Scientist: How does a binder hold a site that combines an exposed backbone edge, greasy patches and scattered charges? The target is a bacterial urease complex component, and the binder is a 93-residue minibinder.

Target: MKKQKLISNQMEKHTIATKMQKTNLKSLSRFMQILDGSFPSGVFVHSFGLEPHILKEKVKDINSLKIYLENLIIDQYSKIEFVYVKKVYEALEKEKLNLVKKLDNELGTYLTFEFAKASRDIGQNYFAQIKNLASKDIVKEYFSLIENKFCIGNEIIVLSVMAFDMDICLEDFIVMWTKKNLINIAVTTLKISRIKPSEIQKMLFEIDEILEKFDYKNIKNKITNFNPLFEEIIFAHKNLEPKLFVT

Starting binder: MKRRRIRFSVTLIDEDDDPDDPDEDMFFVVVQAVRQVAQRGEDLSGAELMKALAELLAAALNAENVEIESDNRIRVRGPDGSQVIVTLEEIPD

Colleague: It needs hydrogen bonds for the edge, nonpolar side chains for the patches and complementary charges. All structures and outcomes here are computed estimates, not measurements.

Scientist: Where does the binder variant P19A land relative to the start?

Colleague: On par in the predictions, so the start remains the running best. Binder loop residue Pro19 rests against target Asn221, whereas alanine only grazes it. That packing appears dispensable.

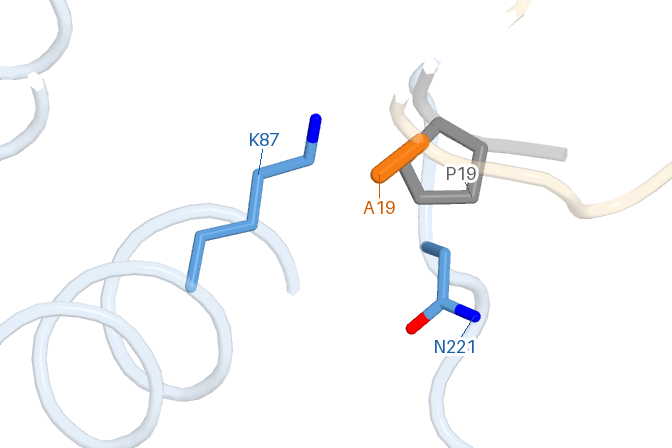
P19A near target Lys87 and Asn221, with the old side chain gray, the new one orange and target residues blue. Throughout, dashed lines are the polar contacts of just the one model drawn; a bond that most other predictions lack is treated as absent in the text.

Scientist: Is D17E/V31A a better binder, worse or equivalent?

Colleague: Far worse, as predicted, and it is dropped. Binder Asp17 normally hydrogen-bonds to target Asn221, while the binder helix sets Val31 against target Thr109, Tyr110 and Phe226. Lengthening one and shrinking the other could spoil those fits, but the variant cannot be placed reliably, and neither mutation is isolated.

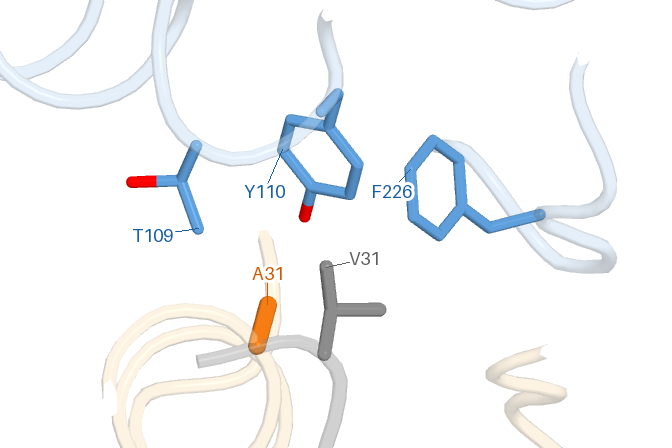
V31A beside target Thr109, Tyr110 and Phe226.

Scientist: Would you expect R35K to destabilise the complex?

Colleague: No, it is predicted to stabilise it, and becomes the running best. On the binder helix, arginine hydrogen-bonds to the backbone of target Leu111. Lysine also bonds to the backbones of target Gly108 and Thr109, and lies against Phe113 and Phe226. Its compact charged tip probably fits better among the carbonyl oxygens.

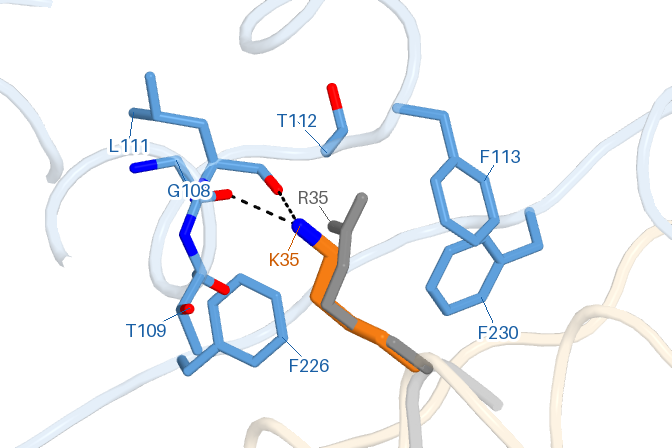
R35K among target Gly108, Thr109, Leu111, Phe113 and Phe226.

Scientist: How does S9E/V10I/G41Q affect affinity?

Colleague: Predicted affinity falls sharply, so it is discarded. Binder strand residue Val10 pairs with the backbone of target Phe226 and packs against it, while binder Ser9 and Gly41 only skim the target. Added bulk, added charge or lost glycine flexibility might be responsible, but there is no dependable bound structure to consult.

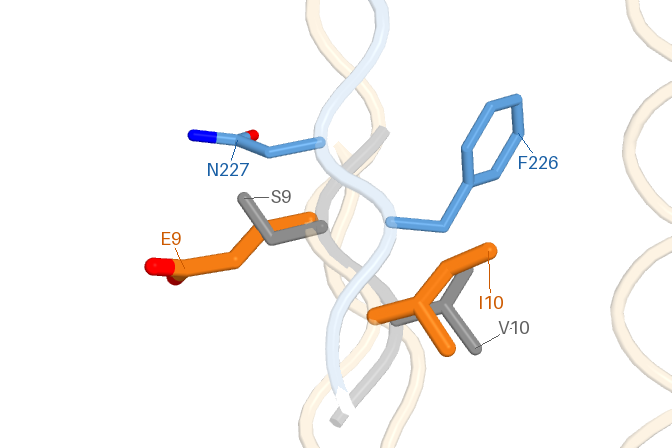
V10I and S9E laid onto the earlier design's pose, beside target Phe226 and Asn227.

Scientist: Should F27M be avoided?

Colleague: Not necessarily; it is predicted to be neutral, and phenylalanine stays. Binder helix residue Phe27 spans target Tyr110 and Ile223 through Phe226, while methionine keeps only Thr224 and Asn225. The contacts don't explain why that loss costs so little.

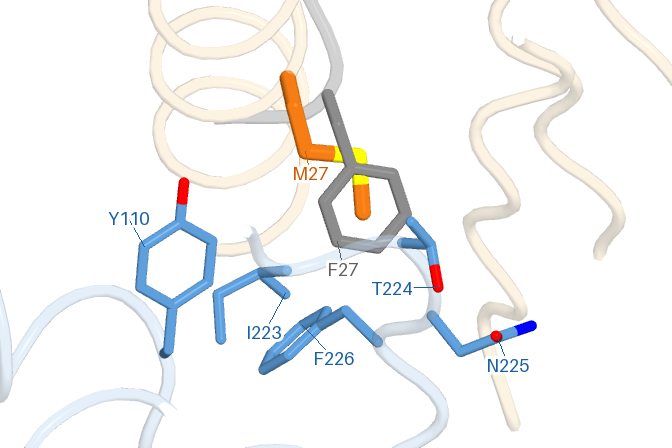
F27M beside target Tyr110 and Ile223 through Phe226.

Scientist: Does binding rise after R40E/E42I/D43G?

Colleague: Yes, predicted binding rises, giving a new running best. Binder position 40 has no lasting contact either way. In the following loop, position 42 moves from target Phe235 and Ala236 to Lys243, and Gly43 gains a backbone hydrogen bond to target Glu232. Binder Lys2 now pairs with the backbone of target Ile234, and binder Arg4 forms a salt bridge with Glu232. Removing the loop's acids may ease its approach to that glutamate, though no single mutation can take credit.

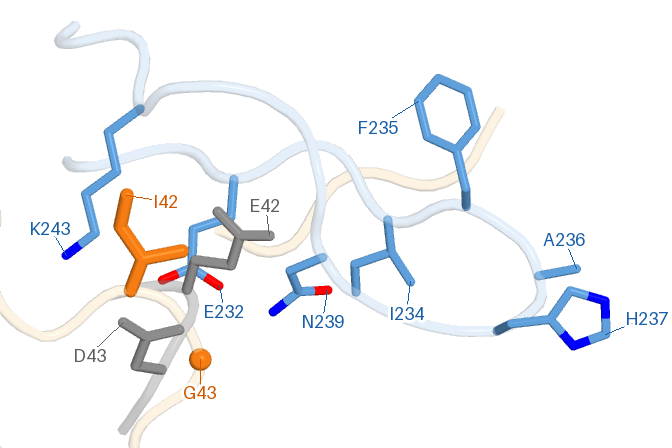
E42I and D43G near target Glu232, Phe235, Ala236 and Lys243.

Scientist: Where does K2R/Q32R land relative to the running best?

Colleague: On par computationally, so it is not adopted. Binder position 2 holds target Ile234 through its backbone, which arginine does too. Helix position 32 only brushes target Thr109 with either side chain.

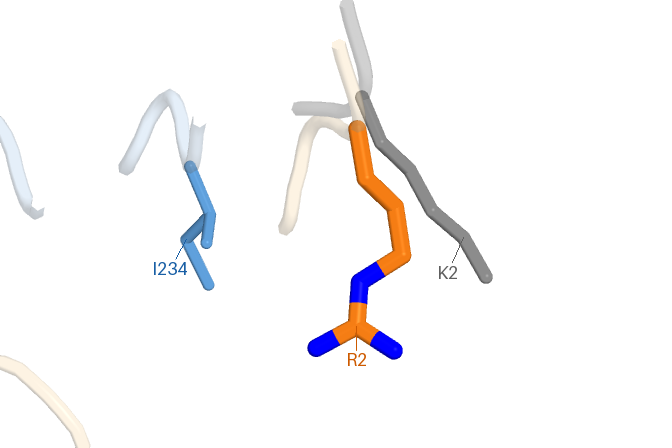
K2R beside target Ile234.

Scientist: Evaluate S9N/Q32R: better, worse or equivalent?

Colleague: A better predicted binder, and the new running best. Binder position 9 loses its hydrogen bond to target Asn227, and Arg32 hardly reaches target Thr109, so the local contacts don't explain it. A new salt bridge from binder Asp25 to target Lys102 may help, although Asp25 also approaches the like-charged target Glu106.

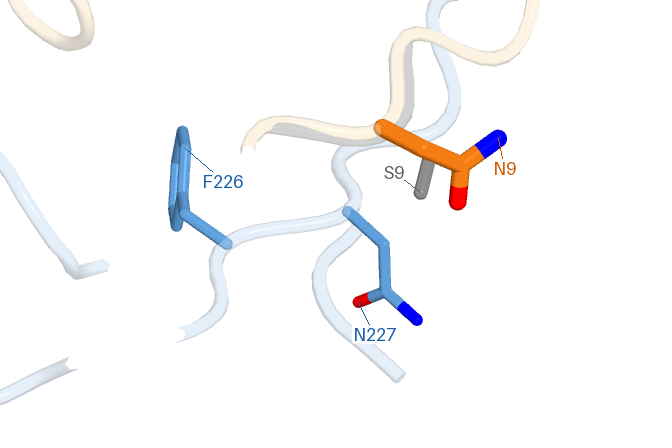
S9N beside target Phe226 and Asn227.

Scientist: Would you expect K2R/A38L to destabilise the complex?

Colleague: Yes, that is the prediction, so it is set aside. Binder position 2 keeps its backbone bond to target Ile234, and helix position 38 still meets target Phe230. However, binder Phe8 loses its packing on that ring, suggesting that the larger leucine crowds a shared space.

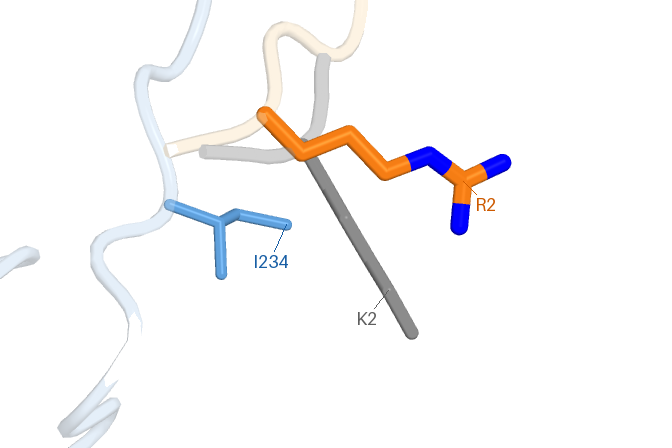
K2R next to target Ile234.

Scientist: What does P19D do to affinity?

Colleague: Nothing discernible is predicted, and proline stays. Aspartate gives up the loop's packing against target Asn221 and finds no steady partner, again suggesting that this contact matters little.

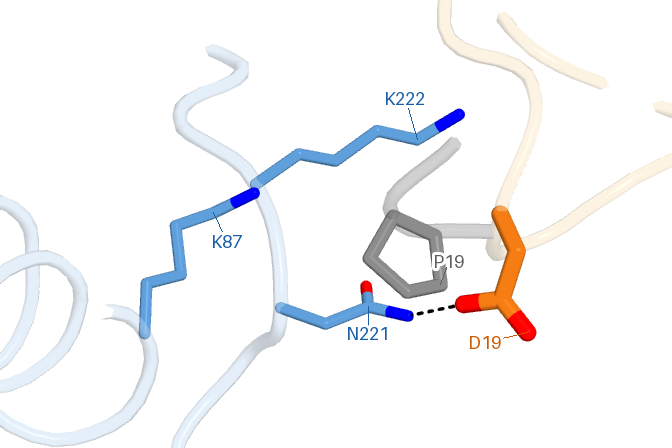
P19D near target Lys87, Asn221 and Lys222.

Scientist: Should M1G/F8I/D18E be avoided?

Colleague: Yes, modelled binding drops. Glycine loses binder Met1's packing against target Ile233 and Phe235. Binder Ile8 keeps the strand's backbone bond to target Pro228 but loses the ring's contacts with Pro228 and Phe230. The lost nonpolar contact plausibly outweighs binder Glu18's new backbone hydrogen bond to target Lys222.

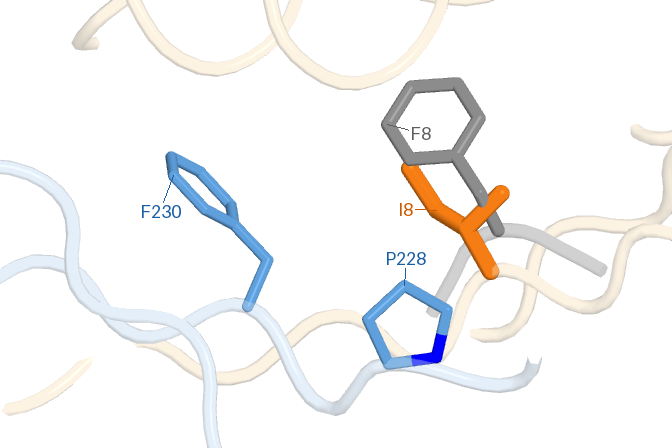
F8I beside target Pro228 and Phe230.

Scientist: Does binding rise with D18E/Q39M?

Colleague: No, predicted binding stays flat, and neither is kept. Binder loop position 18 remains at the fringe of the interface. Helix residue Met39 keeps glutamine's contact with target Phe113 and adds Pro242, without evident benefit.

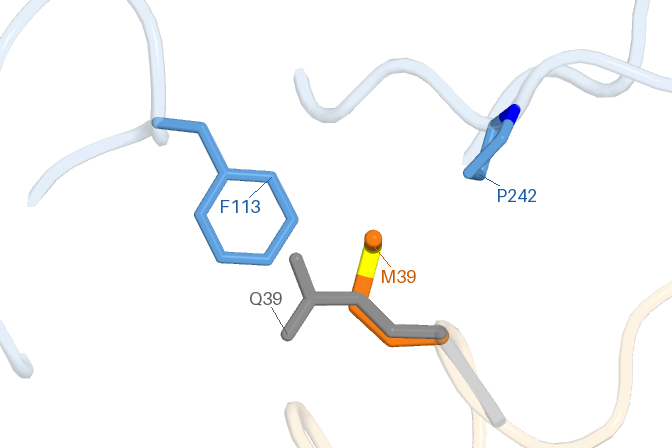
Q39M beside target Phe113 and Pro242.

Scientist: Where does M1Y/N9Y/G43K land?

Colleague: Level with the running best in the predictions, so nothing changes. Binder Tyr1 covers target Ile233 and Phe235 as methionine does. Binder Tyr9 and Lys43 turn glancing contacts into packing against target Asn227 and Glu232, respectively. Binder Arg4 loses its salt bridge to Glu232, perhaps cancelling any gain.

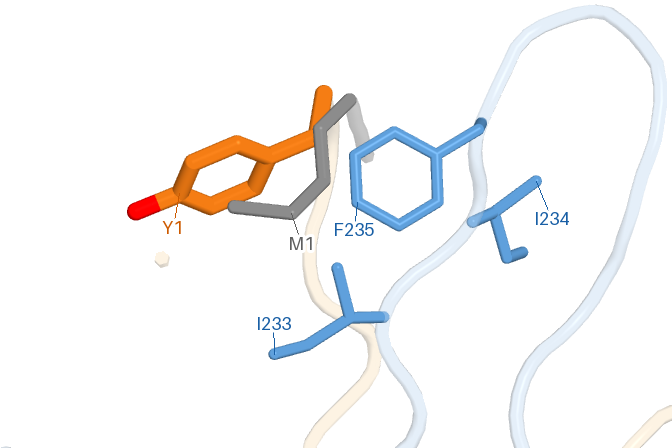
M1Y beside target Ile233, Ile234 and Phe235.

Scientist: Is R3E/F28K better, worse or equivalent?

Colleague: It is predicted to bind far worse and is rejected. Binder strand residue Arg3 forms salt bridges with target Glu57 and Glu231, so glutamate likely turns attraction into repulsion. On the helix, Lys28 keeps phenylalanine's packing partners and bridges to target Glu106, but sits near positive target Lys102. Either mutation could contribute.

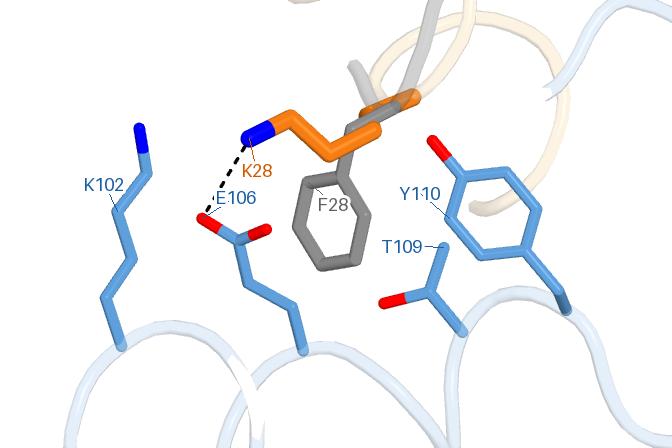
F28K among target Lys102, Glu106, Thr109 and Tyr110.

Scientist: Would you expect D14S/F28V/I42V to destabilise the complex?

Colleague: No, computed stability stays about the same, and the running best stands. Binder Ser14 loses aspartate's salt bridge to target Lys222, and binder Val28 loses contact with target Thr109. In possible compensation, binder Val42 adds packing against target Glu232, and binder Arg32 hydrogen-bonds to target Asn105 and Thr109.

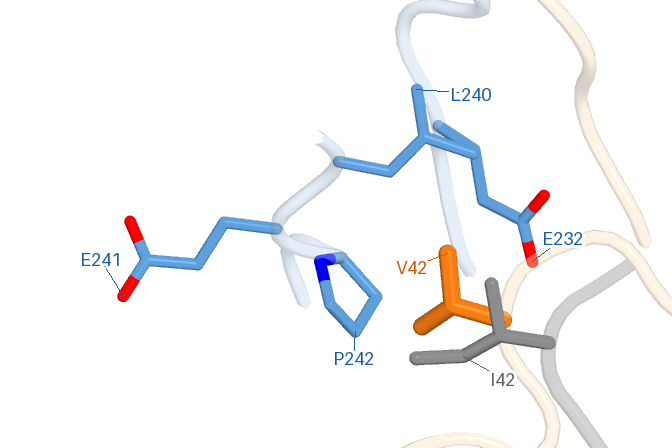
I42V near target Glu232, Leu240 and Pro242.

Scientist: How does F28V alone affect affinity?

Colleague: There is no discernible predicted effect, so phenylalanine stays. The ring touches target Glu106, Thr109 and Tyr110, while valine reaches only Tyr110. Binder Arg32 again engages Thr109, which may offset the smaller side chain.

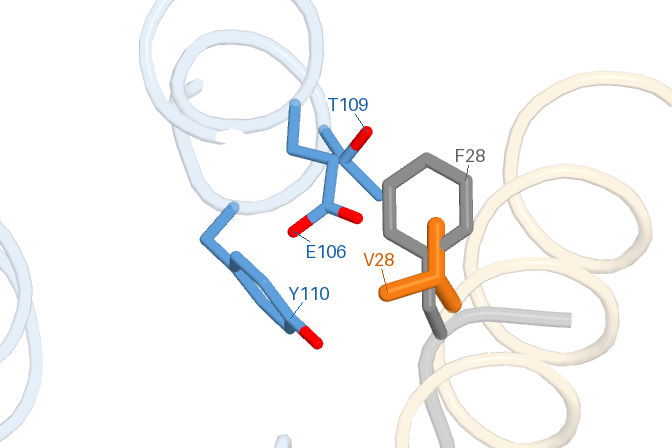
F28V beside target Glu106, Thr109 and Tyr110.

Scientist: Which design is best overall?

Colleague: The one carrying S9N/Q32R/R35K/R40E/E42I/D43G. It is predicted to bind far better than the start, with a confidently modelled interface.

Final binder: MKRRRIRFNVTLIDEDDDPDDPDEDMFFVVVRAVKQVAQEGIGLSGAELMKALAELLAAALNAENVEIESDNRIRVRGPDGSQVIVTLEEIPD

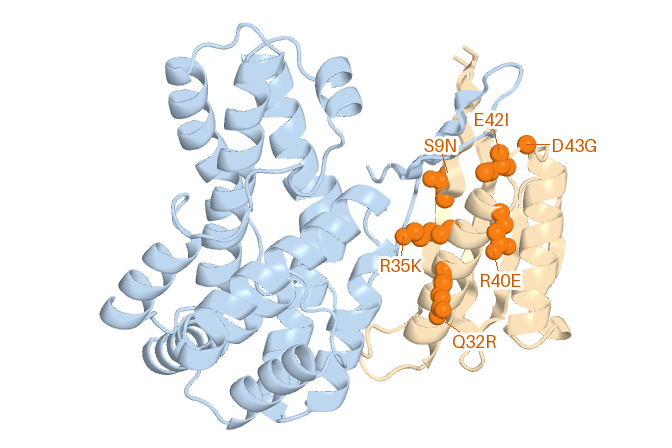
The final complex, with the target pale blue, the binder pale orange and side chains that differ from the start as orange spheres.

Scientist: What does this target want from a binder?

Colleague: The predictions favor a binder strand whose even positions from 2 to 12 pair with the target backbone between Ile234 and Thr224. They favor basic side chains at binder positions 3 to 5, facing target Glu57, Glu231 and Glu232, and lysine at 35 for the backbone carbonyls, the only gain traced to a single mutation. Binder Met1, Phe8, Val10 and Val31 supply nonpolar packing, Asp17 hydrogen-bonds to target Asn221, and the preferred loop has uncharged Ile42 and Gly43. Binder position 19 is tolerant, while 27 and 28 accept smaller nonpolar residues.

The predictions disfavor variants that put an acid at binder position 3, enlarge 10 or 38, or trim the packing at 1, 8 or 31, though each of those warnings comes from mutations made in combination.